# Tuning a nanobody against an ABC-type transport auxiliary lipoprotein

The target is a gammaproteobacterial ABC-type transport auxiliary lipoprotein component domain-containing protein.

Target sequence: MSLGSRHLPALLLLLASLSACSVLPEAEPIHVYRLPGTPLQAQPASSRLDRALRIATPKADRMLGSARIAVVPEGNRISAYQGARWSDDAPTLLRDRLIAAFREDGRTASVSSDDNHLHADLELLGDLRGFHAEYVGGKPQVRVSLDVNLVHSTSQRVLASRRFEVRQSAGDERLDSVVAAFGAAGDQLSRQLVDWTLAQGGRLAGR

Starting nanobody, numbered sequentially rather than by an antibody scheme: EVQLVESGGGLVQAGGSLRLSCVASGITLGDGWNAWYRQPPGNERDWVATIFGSSIKYADSVKGRFTVSRDNAKNTLYLQMNSLEPEDTATYYCWDLGRDIWGQGTLVTVSS

Structure prediction before any mutation:
């Protein structure tokens, strides 16, 4: 028997095993989400912050500081949705949402990100303490928690501090509804933070 | 293809038992985050139980009667339902929470 003839069954077995190995399951898709947002209603200009404001990217731990969509199944355990990601790191998305919120509100003379290192009179510095879904009785609720310092840029003096915490129930248990709840929580936190910052600006002007 | 397939539903008398199965294909359940939900006829979907790693939680309405387990060798999630009541009548769904993948459901009918 020639080499080809006597080794033909082994070669066919090898080719068959390669064909079986090449039948791979379909890769699971990764869904990428932007942080949704509903623009804030513009406010009358009767109470303006006539200062340049810089918004820093919040500091966060490794999980909250990533593009993972964080979820807390119970207690102190933190995980992430495996089939989804944010379009950018969560602190960056929140910072950009806050910048947009100040611009939509309209009472702040100029607002910039910390990416540009532009000159500013005031800075908002944050520590992101919560940016995740929680399941209570099988129903998801989004928690956003941000510790904020309003800082005088040149002196680095803290002018005011506040914790902002928002909880927003999702419409149902599905991830799209959870992402919508992240957006709604971000909008509500943005409204509170803008109003608080403007109130601090009023105190500064009275000094 | 990625799917979850429930089975084991049917008609049972009150006080009876059923075991539901959810077989995963195209993904590995592992020690991931999986759940059972149910939808009673004409009502909203209700949470039944969740398993994540070794942690298991139940809705108050099923505590002590229902047991969740997972057999990773068979890539299967189970729901053992004992002391069934007519109020347990629903379509039961398996969910992989981390991937947001639902099964098609299996109908359980509990007659009085």
């Amino acid at each position: 028997m020639s080499l080809g003839s006597r080794h033909l069954p082994a070669l066919l077995l090898l080719l068959a095993s390669l064909s079986a190995c090449s039948v791979l399951p379909e890769a699971e898709p990764i869904h990428v989400y932007r942080l949704p947002g509903t623009p804030l209603q513009a406010q009358p200009a009767s109470s303006r912050l006539d200062r340049a404001l810089r918004i820093a990217t919040p500091k966060a731990d490794r999980m909250l500081g990533s593009a993972r969509i964080a979820v807390v199944p119970e207690g102190n355990r933190i995980s992430a949705y495996q089939g989804a990601r944010w379009s950018d790191d969560a602190p960056t998305l929140l910072r950009d949402r806050l910048i947009a919120a100040f611009r939509e509100d309209g009472r702040t003379a100029s607002v910039s990100s910390d990416d540009n290192h532009l000159h500013a009179d005031l800075e908002l510095l944050g520590d992101l303490r919560g940016f995740h879904a929680e399941y209570v009785g099988g129903k998801p609720q989004v928690r956003v928690s941000l510790d904020v310092n309003l800082v005088h840029s040149t002196s680095q003096r803290v002018l005011a501090s506040r914790r902002f915490e928002v909880r927003q129930s999702a419409g149902d248990e599905r991830l799209d509804s959870v992402v919508a709840a992240f957006g709604a929580a971000g909008d509500q936190l943005s409204r509170q933070l803008v109003d608080w910052t403007l109130a601090q600006g009023g105190r500064l002007a009275g000094r | 293809e990625v799917q979850l397939v429930e089975s084991g539903g049917g008609l049972v008398q009150a006080g009876g038992s059923l075991r539901l199965s959810c077989v995963a294909s195209g993904i590995t359940l592992g020690d991931g985050w999986n759940a059972w939900y149910r939808q009673p006829p004409g009502n909203e979907r209700d949470w039944v139980a969740t398993i994540f790693g070794s942690s298991i939680k139940y809705a108050d309405s099923v505590k002590g009667r229902f047991t969740v387990s997972r057999d990773n060798a068979k890539n299967t999630l189970y729901l053992q339902m004992n002391s069934l009541e007519p109020e347990d009548t629903a379509t039961y769904y398996c969910w992989d929470l981390g991937r947001d993948i639902w099964g098609q459901g299996t109908l359980v009918t509990v007659s009085s």

All structures and binding outcomes here are computed predictions, not measurements.

## 1. Arg99 to Ala

Problem: What happens when Arg99, in the binder's CDR3 loop, is trimmed to Ala?

Solution: The replacement is predicted to destabilize the complex severely. Arg99 packs against the target's Glu28 and Gln82, forming a salt bridge with the former and a hydrogen bond with the latter. Ala probably cannot reach either, and the candidate has no reliable pose. The starting sequence remains the working design.

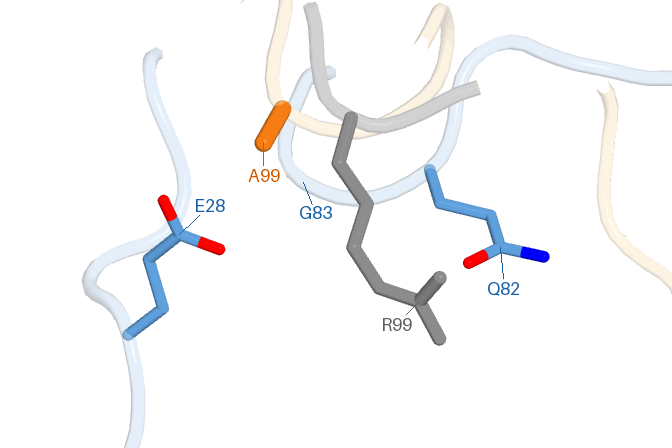
Arg99 to Ala near Glu28, Gln82 and Gly83, with the old side chain gray, the new one orange and target residues blue. These views use one predicted model apiece and draw its polar contacts as dashes; the text counts only contacts that most of the models share.

## 2. Lys57 to Arg

Problem: In the binder's CDR2, can Arg stand in for Lys57?

Solution: The modelled interaction gets weaker. Lys57 lies against the target's Glu74 and forms a salt bridge with it. Arg keeps the charge, yet its placement on the target is uncertain, perhaps because the broader tip fits less well. Lys stays.

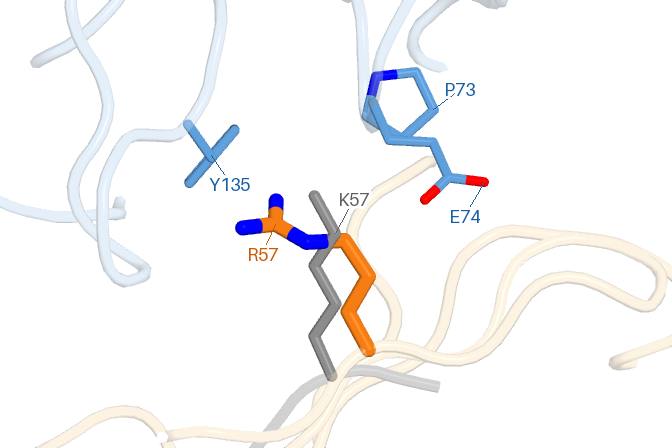
Lys57 to Arg, with the target's Pro73, Glu74 and Tyr135.

## 3. Phe52 to Pro

Problem: How does CDR2 respond to changing Phe52 to Pro?

Solution: A less stable complex is predicted. Phe52 rests on the target's Pro73 and Arg77. Pro removes that aromatic surface and constrains the backbone, either of which could explain why no dependable pose emerges. Phe is retained.

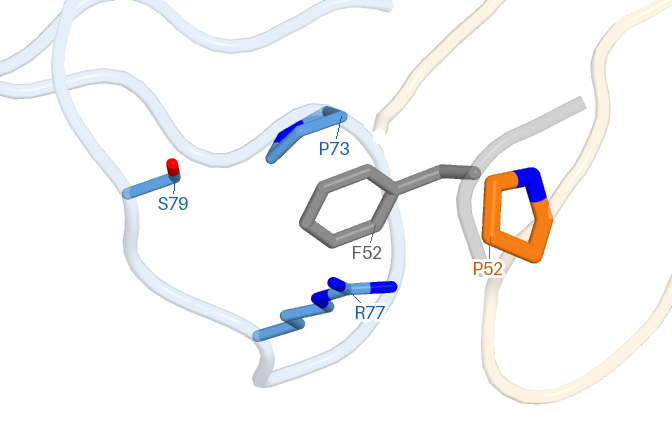
Phe52 to Pro, with the target's Pro73, Arg77 and Ser79.

## 4. Gly98 to Phe

Problem: What follows from changing Gly98 to Phe in CDR3?

Solution: This replacement is predicted to stabilize the complex. Gly98 makes backbone hydrogen bonds with the target's Gln82 and Gly83. Phe keeps the Gln82 bond and adds packing against Ser79 and Gln82, which apparently outweighs losing the Gly83 bond and the binder's Lys57 packing on Glu74. The candidate becomes the working design.

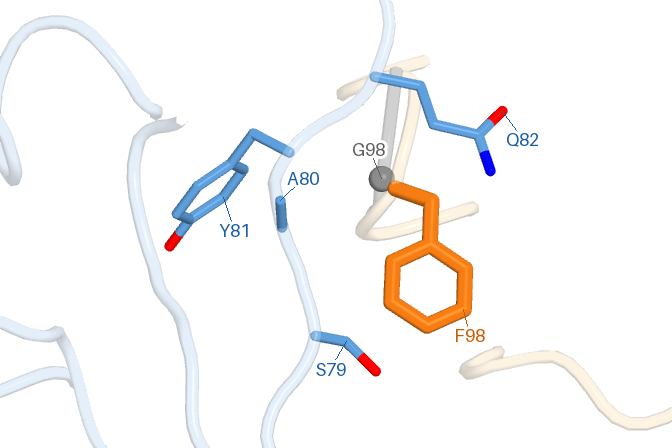
Gly98 to Phe, with the target's Ser79, Ala80, Tyr81 and Gln82.

## 5. Phe52 to Ser

Problem: With Phe98 in place, what does Phe52 to Ser do in CDR2?

Solution: It weakens the modelled interaction. Ser gives up the ring's packing on the target's Pro73 and instead hydrogen-bonds to Arg77. The polar contact seems a poor exchange for the covered nonpolar surface, and Phe52 stays.

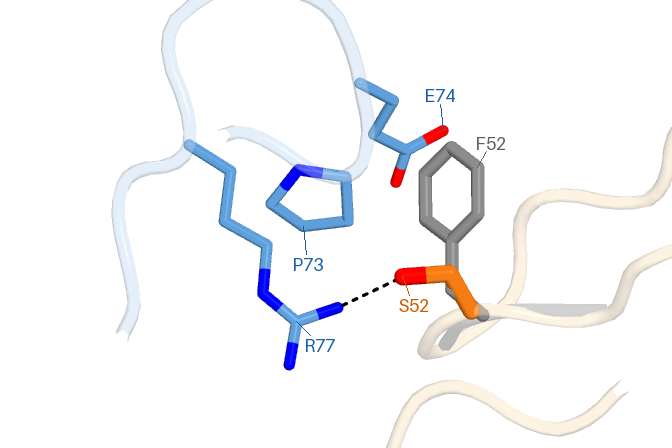
Phe52 to Ser, with the target's Pro73, Glu74 and Arg77.

## 6. Phe52 to Ile

Problem: How does Phe52 to Ile, a nonpolar replacement at the same position, fare?

Solution: The complex is predicted to be much less stable, and the candidate is dropped. No convincing pose succeeds the one in which Phe packs on the target's Pro73. Together with Pro and Ser, this suggests that the flat ring matters beyond hydrophobicity alone.

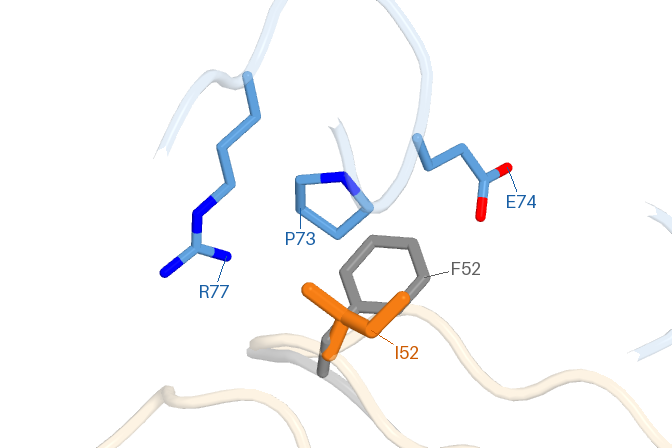
Phe52 to Ile, with the target's Pro73, Glu74 and Arg77.

## 7. Leu97 to His

Problem: What is the effect of changing Leu97 to His in CDR3?

Solution: The modelled interaction gets far weaker. Leu97 nestles against the target's Val71, Tyr81 and Tyr135, a largely hydrophobic patch. A polar imidazole probably suits this patch badly, and the candidate cannot be placed with confidence. Leu remains.

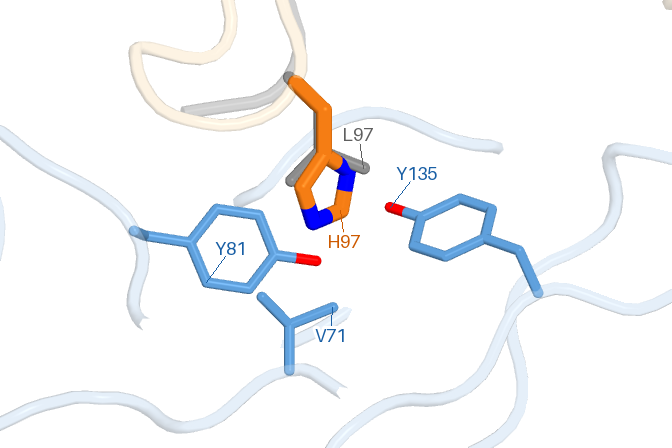
Leu97 to His, overlaid on the earlier design's pose, with the target's Val71, Tyr81 and Tyr135.

## 8. Arg99 to Tyr

Problem: What does Arg99 to Tyr do to CDR3?

Solution: Predicted stability is about unchanged. In the working design, Arg99 simply packs on the target's Gln82, without its earlier salt bridge, and Tyr does likewise. The binder's Phe98 gains contact with Ala80, and its Asp100 with Arg174, to no clear benefit. Charge seems dispensable in this setting, but Arg is kept.

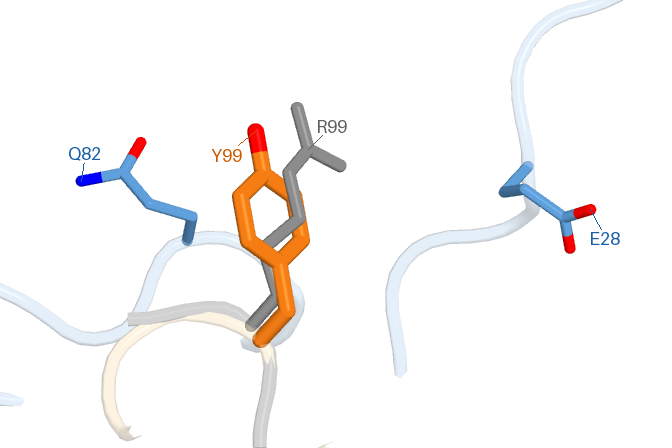
Arg99 to Tyr, with the target's Glu28 and Gln82.

## 9. Gly53 to Pro

Problem: What happens if Gly53 in CDR2 becomes Pro?

Solution: Strong destabilization is predicted. Gly53 has no consistent contact with the target, so lost contacts do not explain the candidate's uncertain pose. Pro may forbid a backbone shape needed to position the neighboring Phe52. Gly stays.

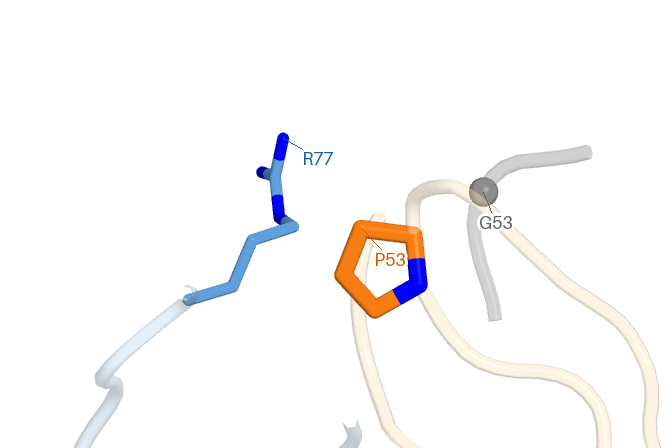
Gly53 to Pro, with the target's Arg77.

## 10. Phe98 to Asn

Problem: How does the design respond to Phe98 to Asn in CDR3?

Solution: The modelled interaction weakens sharply. Phe98 packs on the target's Ser79 and Gln82 while its backbone bonds to Gln82. Although those partners are polar, Asn yields no trustworthy pose, suggesting that the ring's broad surface is what helps. The candidate is set aside.

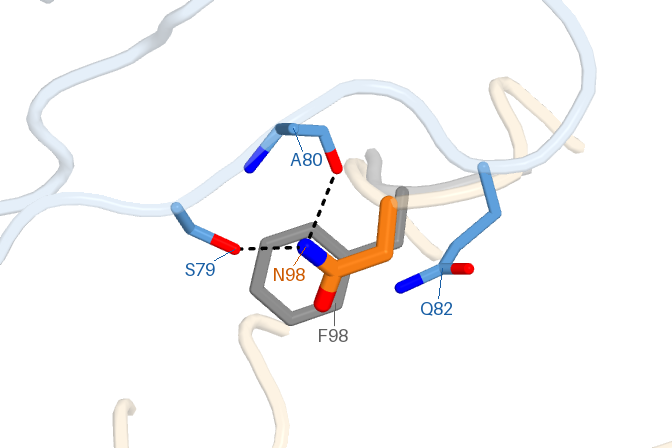
Phe98 to Asn, with the target's Ser79, Ala80 and Gln82.

## 11. Arg99 to Asn

Problem: One residue along, what comes of Arg99 to Asn?

Solution: This is predicted to destabilize the complex. Arg lies against the target's Gln82, whereas Asn leaves the pose in doubt. Since Tyr is tolerated and Ala is not, a side chain large enough to cover Gln82 seems necessary. Arg remains.

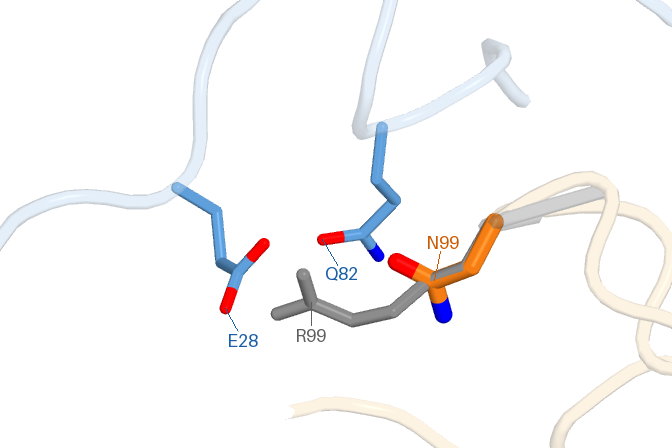
Arg99 to Asn, with the target's Glu28 and Gln82.

## 12. Leu97 to Ile

Problem: Does changing Leu97 to Ile, its isomer, matter in CDR3?

Solution: Yes, the modelled interaction gets weaker. Ile keeps the target's Tyr135 but loses Val71 and Tyr81. Elsewhere in the binder, Phe98 gains Pro73 and Trp33 loses Val72. Branching closer to the backbone probably fills the patch less completely, so Leu stays.

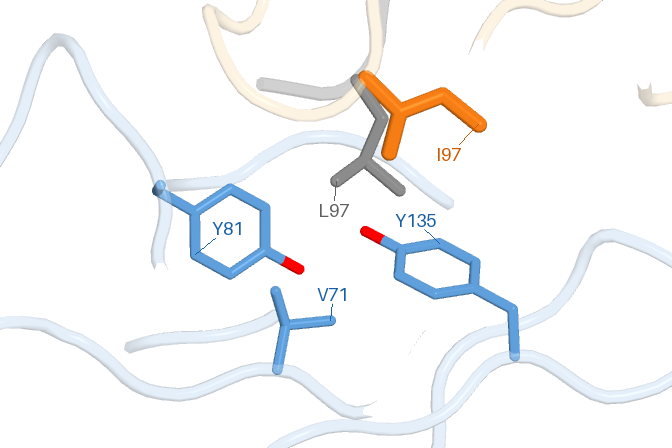
Leu97 to Ile, with the target's Val71, Tyr81 and Tyr135.

## 13. Phe98 to Asp

Problem: What results from Phe98 to Asp, which puts a negative charge in CDR3?

Solution: A large loss of stability is predicted, with no reliable pose. Like Asn, Asp lacks the ring that packs on the target's Ser79 and Gln82, and burying its charge may be costly too. Phe98 is retained.

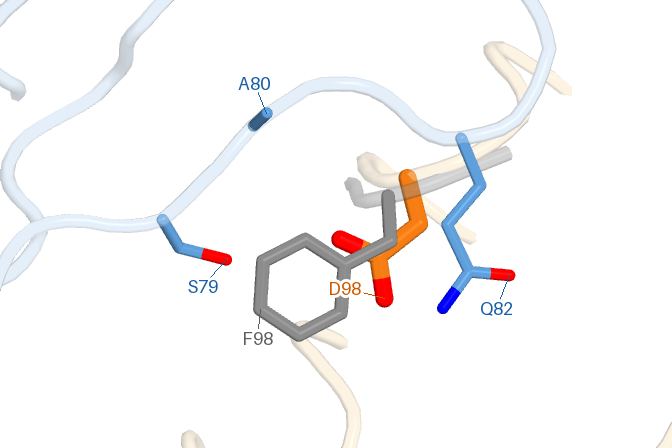
Phe98 to Asp, with the target's Ser79, Ala80 and Gln82.

## 14. Ser55 to Lys

Problem: In CDR2, what does Ser55 to Lys bring?

Solution: The modelled interaction stays about the same. Ser hydrogen-bonds to the target's Glu74, while Lys packs against it and forms a salt bridge. The cost of desolvating and ordering a long charged side chain may cancel the gain. The working design keeps Ser.

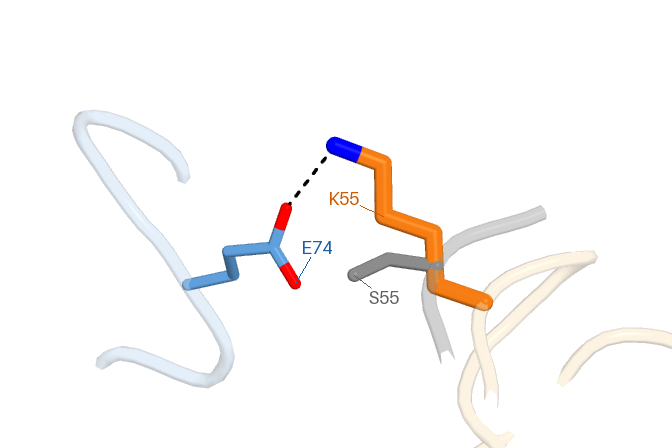
Ser55 to Lys, with the target's Glu74.

## 15. Trp95 to Phe

Problem: At the base of CDR3, how does Trp95 to Phe turn out?

Solution: The modelled interaction gets stronger. Trp packs on the target's Tyr135 and Glu173, which Phe only grazes. The binder's Phe98 gains Pro73, but its Trp33 loses Val71 and Val72, and its Arg45 loses a salt bridge to Glu173. These contacts do not readily explain the gain, though a smaller ring may let the binder settle differently. This candidate is the new working design.

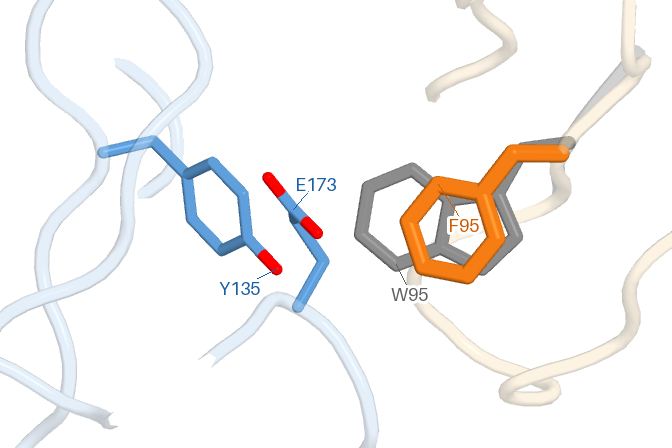
Trp95 to Phe, with the target's Tyr135 and Glu173.

## 16. Trp33 to Tyr

Problem: What does Trp33 to Tyr do in the binder's CDR1?

Solution: A more stable complex is predicted. Trp touches the target's Pro73 and Tyr135, whereas Tyr keeps only Pro73. Meanwhile the binder's Leu97 regains Val71, so the slimmer ring may let CDR3 seat more closely. Tyr33 joins the working design.

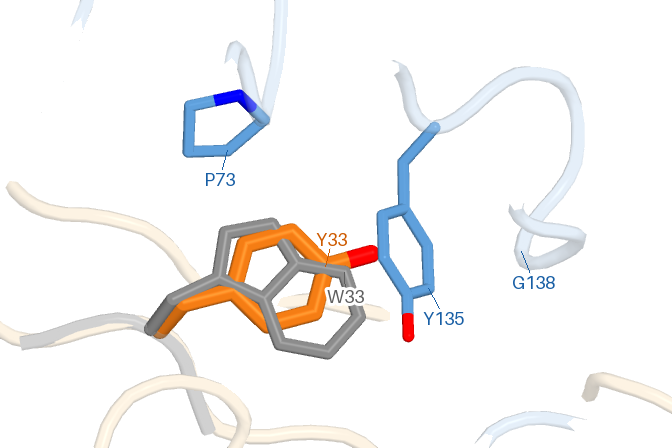
Trp33 to Tyr, with the target's Pro73, Tyr135 and Gly138.

## 17. Phe98 to Tyr

Problem: What difference does the added hydroxyl of Phe98 to Tyr make in CDR3?

Solution: It is predicted to destabilize the complex. Both rings pack on the target's Val71, Pro73, Ser79 and Gln82, with the same backbone bond to Gln82, and the binder's Lys57 even gains a salt bridge to Glu74. The contacts leave the loss unexplained, although partly burying a hydroxyl could be responsible. Phe stays.

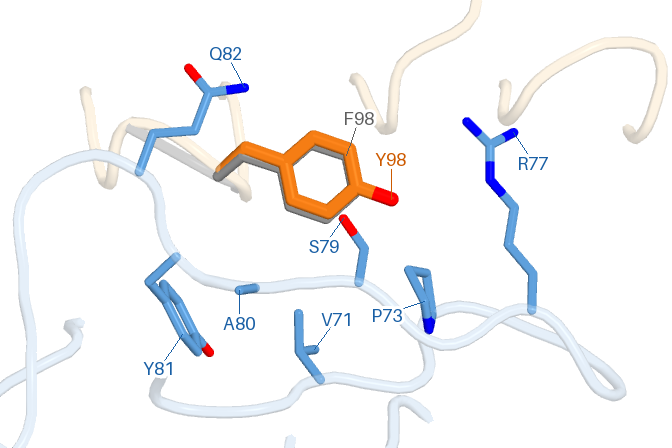
Phe98 to Tyr, with target residues including Val71, Pro73, Ser79 and Gln82.

## 18. Leu97 to Asn

Problem: How does Leu97 to Asn, a CDR3 replacement of similar size, fare?

Solution: The modelled interaction becomes much weaker, and no credible pose is found. Asn offers an amide where Leu meets the target's Val71, Tyr81 and Tyr135. With His and Ile, this suggests that the patch needs both nonpolar character and the right shape. Leu is kept.

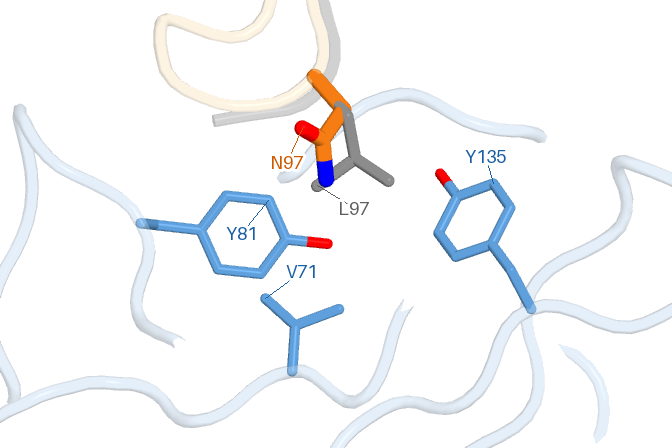
Leu97 to Asn, overlaid on the earlier design's pose, with the target's Val71, Tyr81 and Tyr135.

## The resulting design

The best design carries Gly98 to Phe, Trp95 to Phe and Trp33 to Tyr. It is predicted to form a far more stable complex than the starting nanobody, with a confidently modelled interface.

Final sequence: EVQLVESGGGLVQAGGSLRLSCVASGITLGDGYNAWYRQPPGNERDWVATIFGSSIKYADSVKGRFTVSRDNAKNTLYLQMNSLEPEDTATYYCFDLFRDIWGQGTLVTVSS

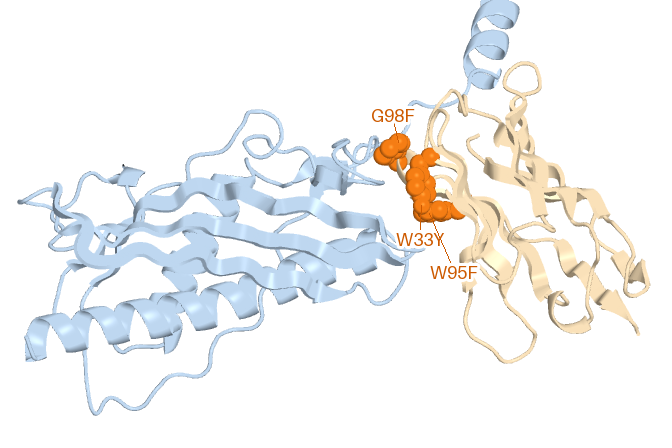
The whole final complex, with the target pale blue, the binder pale orange and the changed side chains as orange spheres.

## What this target wants

In CDR3, the predictions favor Leu97 against the target's Val71, Tyr81 and Tyr135, and Phe98 across Val71, Pro73, Ser79 and Gln82, with a backbone bond to Gln82. Binder position 99 appears to need a large side chain beside Gln82, either Arg or Tyr.

In CDR2, they favor Phe52 over the target's Pro73 and Arg77, Gly at 53 and Lys at 57, with either Ser or Lys at 55 facing Glu74. Smaller aromatics are preferred to Trp at binder positions 33 and 95.

Other modelled contacts go untested: the binder's Tyr37 and Trp47 meet the target's loop around Gly138, Tyr37 and Trp102 meet Glu173, and Asp100 meets Arg174 and Leu175.

The predictions argue against polar side chains at 97 and 98, short ones at 99, losing the aromatic ring at 52 and Pro at 53. Even conservative replacements, such as Ile at 97, Tyr at 98 or Arg at 57, are expected to weaken binding.